# Designing a Nanobody Against an Acidic Protein Surface

The target is a bacterial VOC domain-containing protein, and the binder is a nanobody. Both chains are numbered sequentially.

Target sequence: MQIGHIELFVTDTAQARQFYEDVLGLEVTAVQGNGQFIWLKLADTEILLRPGLESPFISAYDQATAGLVLYTDNIDQTARTLARRGLKFQVNDGDDDCLTFTDPDGHWFQLVNPEDH

Starting nanobody sequence: QVQLVESGGGLVQPGRSLRLSCAASGYTVSKRRMAWYRQAPGKQRELVASIRKSGTIKYADSVKGRFTISRDNGKNTVYLQMNSLKPEDTAVYYCNVLKYRYWGQGTQVTVSS

Predicted complex (target, then binder):
């Protein structure tokens, strides 16, 4: 058994696409359903953005029901690049080595260097 | 299973020193980032010190020059040497691995005259 892809339910697929493509820099690989289903590639993983209902607001990563952990070889360089593209990181407990953020719909992410974290 | 056990807390007078220990089992302290956090009553938890796998160390501004984080790979233990203790250092101190995963139960440090 293995994860085939990840599906993210979003209230506005066009807005979500702008975030994943323009801010996170993911490649769009396919568009289906008159633009409502957007396939993205994140390294060897596929992500599907698809229509969903608005979710309750969750204010912190460790209060979310799910989180995606993104690996980078250089956390400082990656964080600077994403911030220049408009990403707003949430830093908890004054610990700027542990960077979290959401997409427009409140899906939670953590950015880490797995070799130094 | 991963376990982190803090020890070395206590009641001390201002200006004295304490050394906290975090003994790890099921986890190799040299393989990942290790951190000490503290939380005083009514305050938000804060990072005190961290040591990355690379050996890179960070300190909170409030403890720079007084506290030293270190690790002993032979004992699979991380230490926090706390010198020149102040009443403002009174808190429960927590050892942590992978901020959102493994936490110790904490050890109380009280600095009072």
């Amino acid at each position: 058994m293995q994860i085939g892809h990840i599906e993210l339910f979003v209230t506005d697929t066009a807005q979500a696409r702008q975030f994943y493509e323009d801010v996170l820099g993911l490649e769009v690989t396919a568009v289906q359903g008159n633009g409502q289903f957007i396939w993205l590639k994140l390294a060897d993983t596929e992500i599907l953005l698809r229509p969903g209902l608005e979710s309750p607001f969750i204010s912190a990563y460790d209060q979310a029901t799910a989180g995606l952990v993104l690996y980078t070889d250089n956390i400082d360089q990656t964080a600077r690049t994403l911030a220049r593209r408009g990403l707003k990181f949430q830093v908890n407990d004054g610990d700027d080595d542990c960077l979290t953020f959401t997409d427009p719909d409140g899906h939670w992410f953590q950015l880490v260097n797995p070799e130094d974290h | 299973q991963v376990q982190l056990v803090e020890s070395g807390g206590g009641l001390v007078q201002p200006g004295r020193s304490l050394r906290l220990s975090c003994a790890a089992s099921g986890y190799t302290v040299s393989k990942r980032r290790m951190a000490w956090y503290r939380q005083a009553p009514g305050k938000q938890r804060e990072l005190v010190a961290s040591i990355r796998k690379s050996g890179t160390i960070k300190y909170a501004d409030s403890v720079k020059g007084r506290f030293t984080i270190s690790r002993d790979n032979g004992k699979n233990t991380v230490y926090l040497q706390m010198n020149s203790l102040k009443p403002e250092d009174t808190a429960v101190y927590y050892c942590n691995v992978l901020k959102y995963r493994y936490w110790g139960q904490g050890t109380q440090v009280t600095v009072s005259s």

The target site poses a problem of charge. The loop from N92 to C98 is rich in aspartate, and E115 and D116 add more negative charge near the chain's end. Between them lie less charged surfaces: Y61, T100, C98, Q110, V112 and H117. A binder needs positive charge to answer the acids, but also side chains that fill the space around them.

In the starting model, binder R33, R52 and K58 pair with target aspartates in the 95–97 stretch, R52 also reaches D116, and R45 and K99 pair with D93. Binder Y100 covers Y61, D62, T100 and Q110. Framework residues Y37 and L47 add contacts to D93 and D95.

Every structure and every outcome here is computed; no laboratory measurement of binding supports them. Each design is compared with the reference, the best-ranked design at that point, which begins as the starting nanobody.

## K99Y

This substitution replaces a CDR3 lysine with tyrosine. Predicted affinity falls, and the reference stays. In the reference, K99 forms a salt bridge with target D93, hydrogen-bonds to the backbone of N92 and touches C98. The model cannot place Y99 reliably. Losing the positive charge beside D93 probably contributes in this setting.

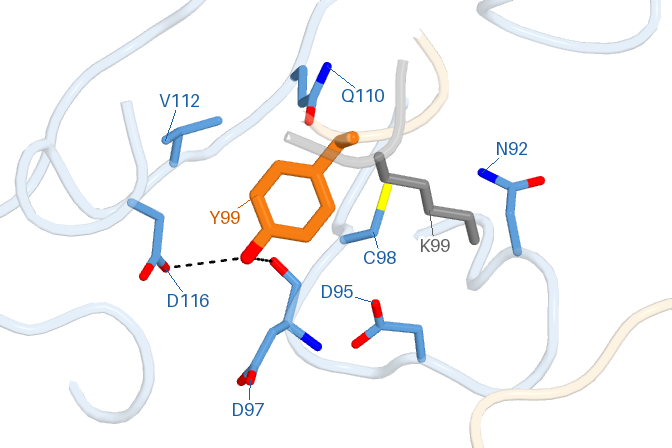
Close-up of K99Y near target residues D97, C98, V112 and D116, with the old side chain gray, the new one orange and the target blue. Here and below, any dashes link polar atoms that lie close in one sampled model; the discussion ignores those that don't recur across predictions.

## R33K/L98G/Y100P

One CDR1 and two CDR3 substitutions arrive together. The calculation disfavors them, so the reference is unchanged. R33 pairs with D95 and D97, L98 rests against H117, and Y100 spans Y61, D62, T100 and Q110 while hydrogen-bonding to N92. None of the replacements settles into a dependable position. R33K keeps its charge, whereas Y100P gives up an aromatic side chain, a plausible cost, but the three effects cannot be separated.

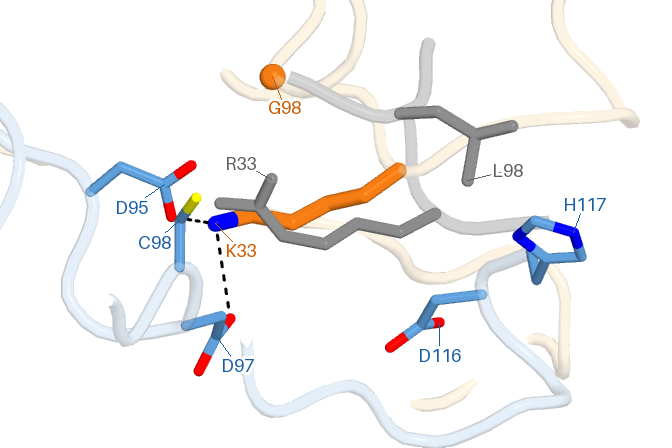
Close-up of R33K and L98G near target residues D95, D97, D116 and H117.

## S50Y

Here a small CDR2 serine becomes tyrosine. Computed binding goes up, and S50Y is carried into the reference. S50 only grazes target D97, while Y50 makes firm contact with it, as its greater size would allow. Nearby, K53 gains contact with D116, although K58 loses its salt bridge with D97 and L98 loses H117. The larger contact at position 50 likely outweighs those losses.

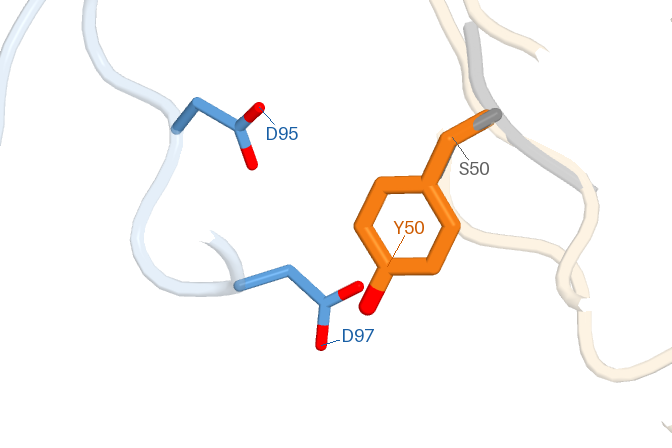
Close-up of S50Y near target residues D95 and D97.

## R32P/Y100D

This design changes CDR1 and CDR3. Its modelled interaction is weaker than the reference's, and neither substitution is kept. R32 lies against H117, and Y100 covers the patch around Y61 and D62 and hydrogen-bonds to N92. Neither new residue has a trustworthy placement. Y100D puts a negative charge near D62, so repulsion may contribute, but R32P changes at the same time.

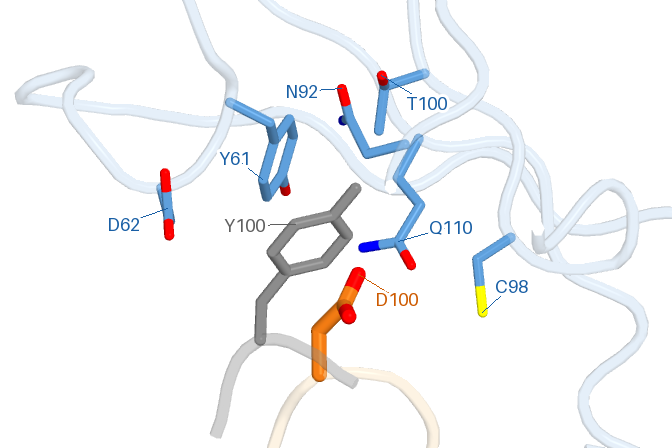
Close-up of Y100D, laid onto the earlier design's pose, near target residues Y61, D62, N92 and Q110.

## R32P/R52K/L98G

These substitutions touch all three CDRs. Predicted affinity rises, and all three enter the reference. P32 makes only slight contact with E115, K52 keeps a salt bridge with D97, and G98 uses its backbone to hydrogen-bond to H117.

The whole binder also shifts. Y27 now hydrogen-bonds to the backbone of H117, R45 pairs with D62, and K99 reaches the backbone of D97. In exchange, R33 leaves H117 and K53 leaves D116. The gain probably reflects this rearrangement, and no single substitution can claim it.

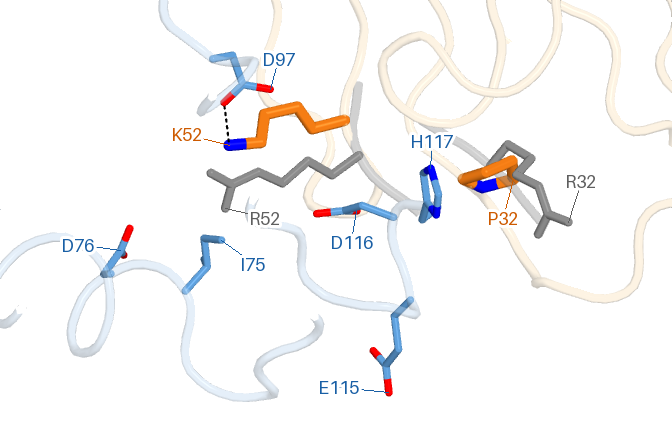
Close-up of R52K and R32P near target residues D76, D97, E115, D116 and H117.

## V29T/K99Y

A CDR1 valine becomes threonine, and K99Y returns on the shifted reference. The pair is favored by the calculation and is carried forward. T29 contacts H117 and hydrogen-bonds to its backbone. Y99 gives up the lysine's salt bridge with D97 but hydrogen-bonds to that residue and spreads over D97, C98, V112 and D116.

P32 and the backbone of R33 also gain contacts with D116, while Y100 loses a hydrogen bond to the backbone of N92. Tyrosine's broad, partly polar side chain seems to suit this mixed surface in the new pose, though V29T may share the credit.

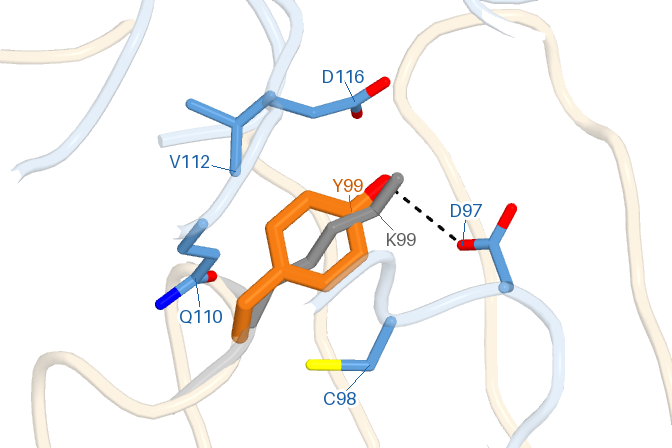
Close-up of K99Y near target residues D97, C98, Q110, V112 and D116.

## S30T/K52Y/Y99R

The next design alters one residue in each CDR. It brings a large predicted loss, and the reference stands. S30 hardly meets E115, but K52 pairs with D97 and touches D116, while Y99 covers D97, C98, V112 and D116. The model offers no reliable position for any replacement. K52Y removes a positive charge facing D97, which may hurt, but the combination hides each substitution's share.

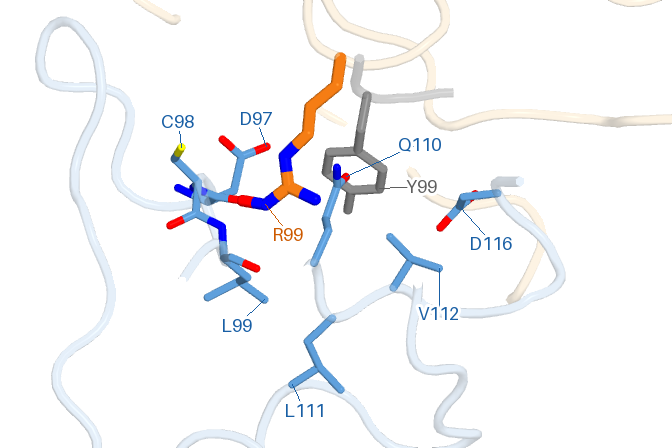
Close-up of Y99R near target residues D97, C98, V112 and D116.

## K53N/G98T

A CDR2 lysine becomes asparagine, and a CDR3 glycine becomes threonine. Computed binding goes down, leaving the reference as it was. N53 keeps the contact with E115 and the backbone hydrogen bond to D116, and its side chain adds a hydrogen bond to the backbone of E115. T98 presses against H117, where G98 barely reached. However, P32 loses D116, and R101 loses its hydrogen bond to the backbone of H117. The added bulk at position 98 may disturb these neighbors.

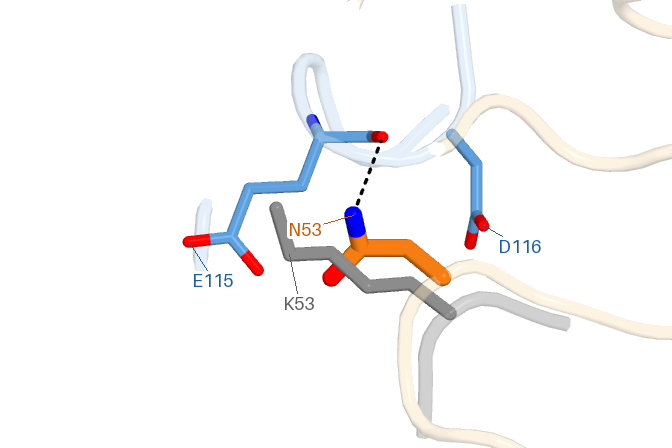
Close-up of K53N near target residues E115 and D116.

## P32Y/R101T

This design replaces a CDR1 proline and a CDR3 arginine. The modelled interaction weakens sharply, and both residues revert. P32 sits against D116, while R101 touches H117 and hydrogen-bonds to its backbone. The new side chains cannot be located with confidence. R101T sacrifices both length and positive charge, a likely handicap, but P32Y is not tested separately here.

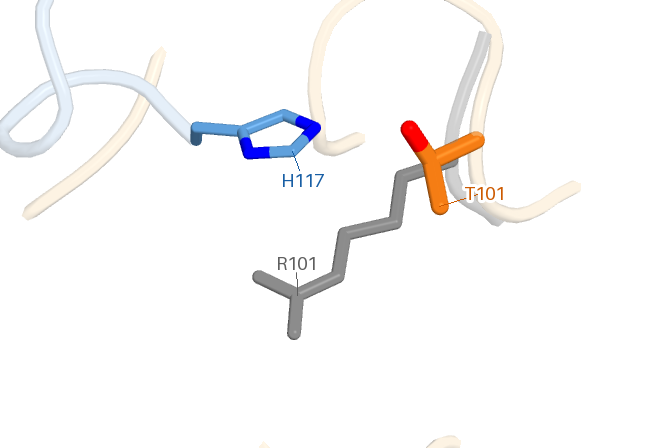
Close-up of R101T, laid onto the earlier design's pose, near target residue H117.

## T29R/G98D

Here CDR1 gains an arginine and CDR3 an aspartate. Predicted affinity drops by a wide margin, so neither is adopted. R29 only skims H117, losing the threonine's hydrogen bond to its backbone. D98 does gain contact and a hydrogen bond with H117, yet P32 and the backbone of R33 lose D116. Placing another negative charge close to D116 may be unfavorable, although T29R could also be responsible.

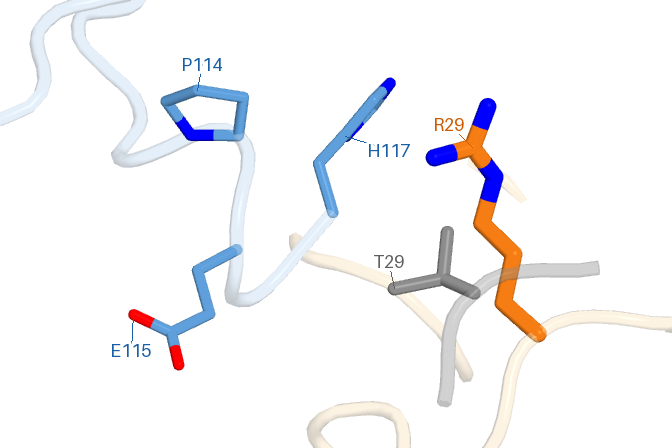
Close-up of T29R near target residues P114, E115 and H117.

## T29V/K31E/Y99R

Two CDR1 substitutions accompany arginine at position 99. The calculation sees essentially no change, and the reference is retained. V29 still touches H117 but loses its hydrogen bond, and E31 has no lasting target contact. R99 forms salt bridges with D97 and D116 and hydrogen-bonds to the backbones of D97, D116 and H117.

Meanwhile, P32 and the backbone of R33 lose D116. The new charge pairing may offset those losses, but the three substitutions remain entangled.

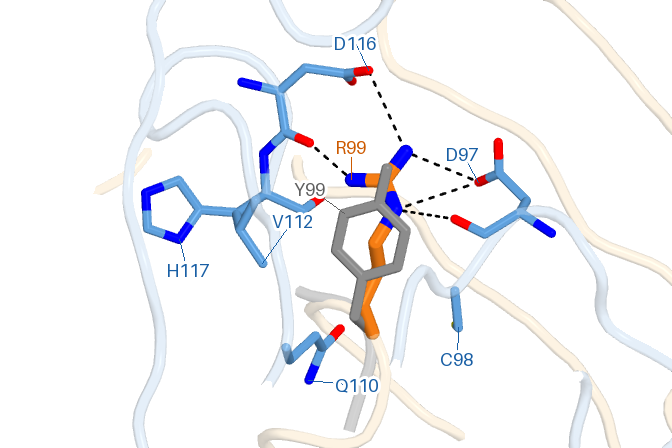
Close-up of Y99R near target residues D97, C98, V112, D116 and H117.

## P32Y/Y50I/R101N

This design changes a residue in each CDR. It is strongly disfavored by the calculation, and the reference holds. P32 rests on D116, Y50 on D97, and R101 on H117, where it also hydrogen-bonds to the backbone. All three replacements lack a credible pose. Y50I removes an aromatic side chain and R101N a positive charge; either could matter, but their contributions are mixed with that of P32Y.

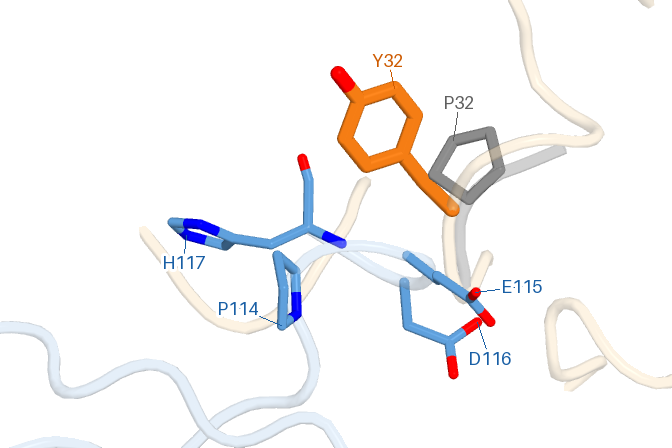
Close-up of P32Y, laid onto the earlier design's pose, near target residues P114, E115, D116 and H117.

## R33H/Y99D

A CDR1 arginine becomes histidine, and a CDR3 tyrosine becomes aspartate. The result is a large predicted loss, and both changes are dropped. R33 pairs with D95 and D97 and contacts D116, while Y99 bridges D97, C98, V112 and D116. Neither new side chain is placed convincingly. Y99D sets a negative charge among acids, so repulsion is a reasonable suspect, alongside the loss of R33.

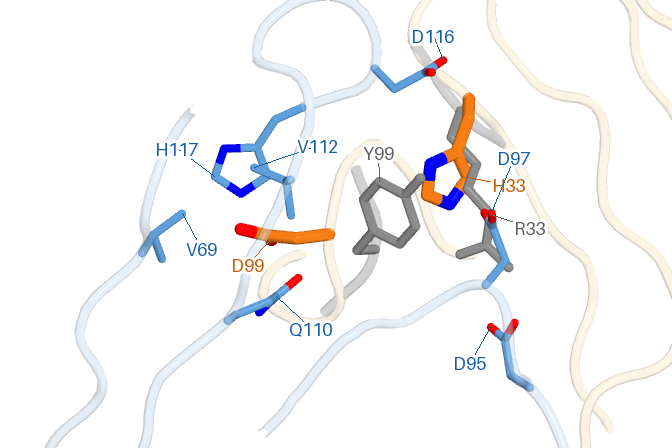
Close-up of Y99D and R33H, laid onto the earlier design's pose, near target residues D95, D97, V112 and D116.

## Y27L/Y99M

Both CDR1 and CDR3 exchange a tyrosine for a nonpolar residue. Predicted affinity is roughly level, and the reference is not replaced. L27 loses the hydrogen bond to the backbone of H117 and finds no steady partner. M99 keeps C98, V112 and D116 but gives up D97. T29 also loses its hydrogen bond to H117, and Y100 loses Y61. Methionine's nonpolar bulk may preserve enough contact to limit the damage.

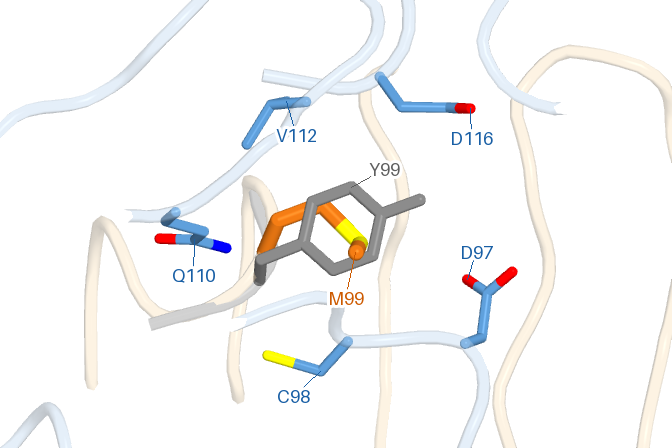
Close-up of Y99M near target residues D97, C98, Q110, V112 and D116.

## K52R

This single CDR2 substitution exchanges one positive side chain for another. Computed binding declines, and K52 remains. R52 pairs with both D76 and D97, and R33 gains contact with D97. Yet position 52 no longer rests against D97 and D116, and Y99 loses its hydrogen bond to D97. Charge is conserved, so the larger arginine probably fits less well among its neighbors.

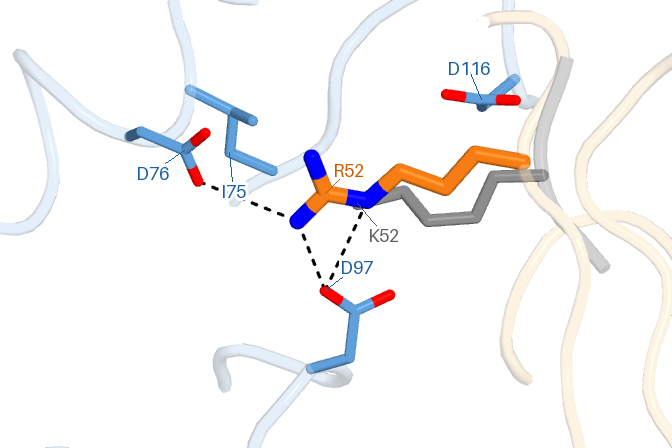
Close-up of K52R near target residues D76, D97 and D116.

## Y50W/G98L

Two larger side chains enter CDR2 and CDR3. The modelled interaction becomes much weaker, and the reference is unchanged. Y50 lies against D97, while G98 only brushes D116 and H117. No dependable arrangement emerges for W50 or L98. Excess bulk is a plausible cause, but the design cannot show at which position.

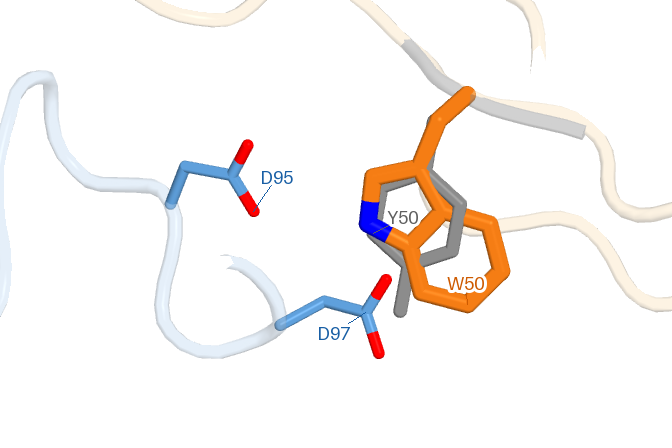
Close-up of Y50W, laid onto the earlier design's pose, near target residues D95 and D97.

## G98Y

This design tests tyrosine alone at the CDR3 glycine. It shows a predicted loss, and G98 stays. Y98 makes fuller contact with D116 and H117, but T29 loses H117, P32 loses D116, and R33 loses part of its backbone hydrogen bonding to D116. The large side chain probably gains its own contacts at its neighbors' expense.

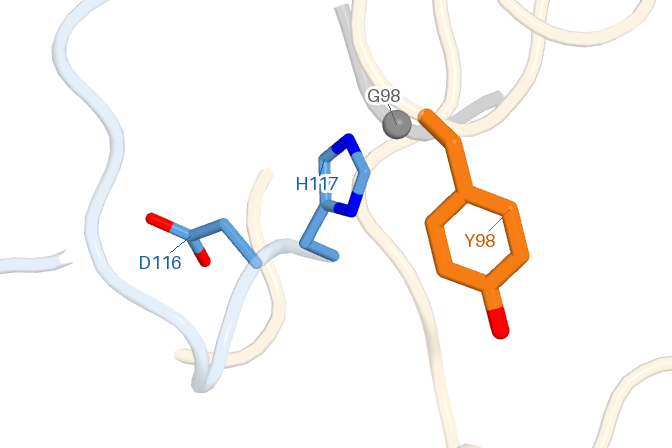
Close-up of G98Y near target residues D116 and H117.

## Y27L/K53N

These substitutions alter CDR1 and CDR2. Predicted affinity improves, and both join the reference. L27 loses the hydrogen bond to the backbone of H117 and has no steady target contact. N53 preserves the lysine's contact with E115 and its backbone hydrogen bond to D116. T29 gains E115 but loses its hydrogen bond to H117. These contacts do not clearly explain the improvement, nor do they divide it between the two substitutions.

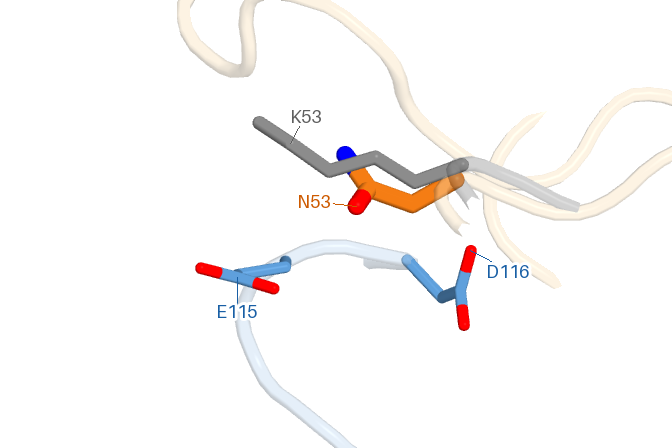
Close-up of K53N near target residues E115 and D116.

## Y99R

Arginine now replaces the CDR3 tyrosine on its own. The calculation predicts a steep loss, and Y99 is retained. Y99 hydrogen-bonds to D97 and covers D97, C98, V112 and D116; R99 has no confidently modelled place. Positive charge alone apparently does not replace the tyrosine's broad contact here. The near-neutral result with T29V/K31E suggests that arginine's effect depends on its surroundings.

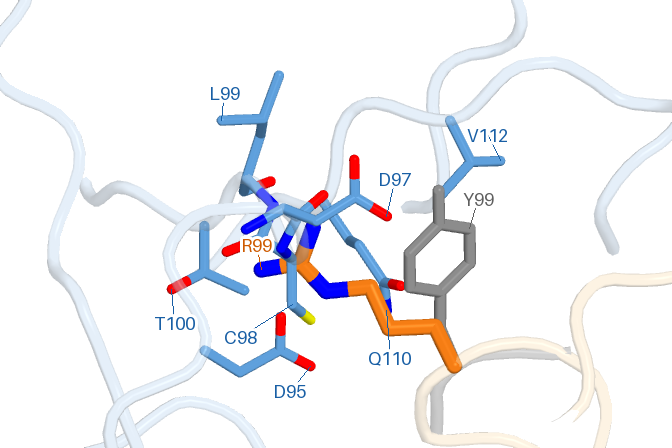
Close-up of Y99R, laid onto the earlier design's pose, near target residues D95, D97, C98 and V112.

## The final design

The best design overall is the reference that carries Y27L/V29T/R32P/S50Y/R52K/K53N/L98G/K99Y. Its predicted affinity is far above that of the starting nanobody, and its interface is modelled with confidence.

Final nanobody sequence: QVQLVESGGGLVQPGRSLRLSCAASGLTTSKPRMAWYRQAPGKQRELVAYIKNSGTIKYADSVKGRFTISRDNGKNTVYLQMNSLKPEDTAVYYCNVGYYRYWGQGTQVTVSS

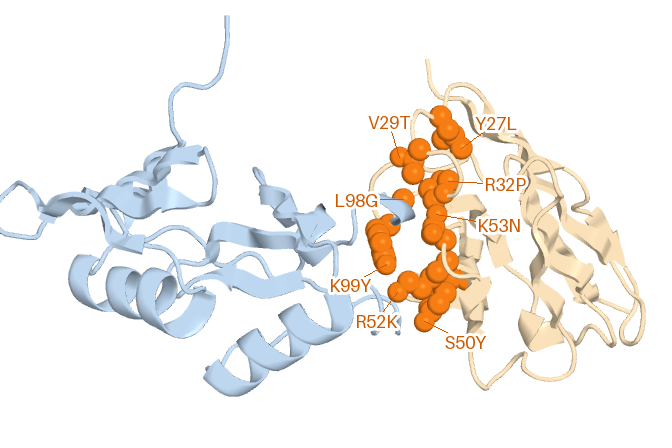
The whole final complex, with the target pale blue, the binder pale orange and the side chains that differ from the start shown as orange spheres.

## What this target wants from a binder

The predictions favor positive charge placed precisely, not simply added. In the final model, R33, R45, K52 and K58 answer the target's acids. Lysine is preferred to arginine at position 52 in a direct comparison. R33 is best kept, since both designs that change it lose, though always with other substitutions. R45 and K58 are never varied.

Around those charges, the site favors broad tyrosines. Y50 is supported by a clear single-substitution gain over serine, while isoleucine and tryptophan appear only in losing combinations. Y99 suits the surface formed by D97, C98, V112 and D116, but its value depends on context: it fails in the starting pose and succeeds later beside V29T. Y100 covers Y61, D62 and C98, and its proline and aspartate replacements occur only in losing groups.

Position 98 favors glycine in the later pose: threonine, aspartate, leucine and tyrosine all accompany losses, and tyrosine does so alone. R101 appears useful against H117, although both of its replacements are tested together with P32Y. Evidence at positions 27, 29, 32 and 53 is less separable.

The main things to avoid are bulk at position 98 and new negative charge facing the acids, as in the losing designs with Y100D, G98D and Y99D, each of which also carries another change. More contact at one residue is not enough if its neighbors lose theirs. Whether any of these designs truly binds remains unknown.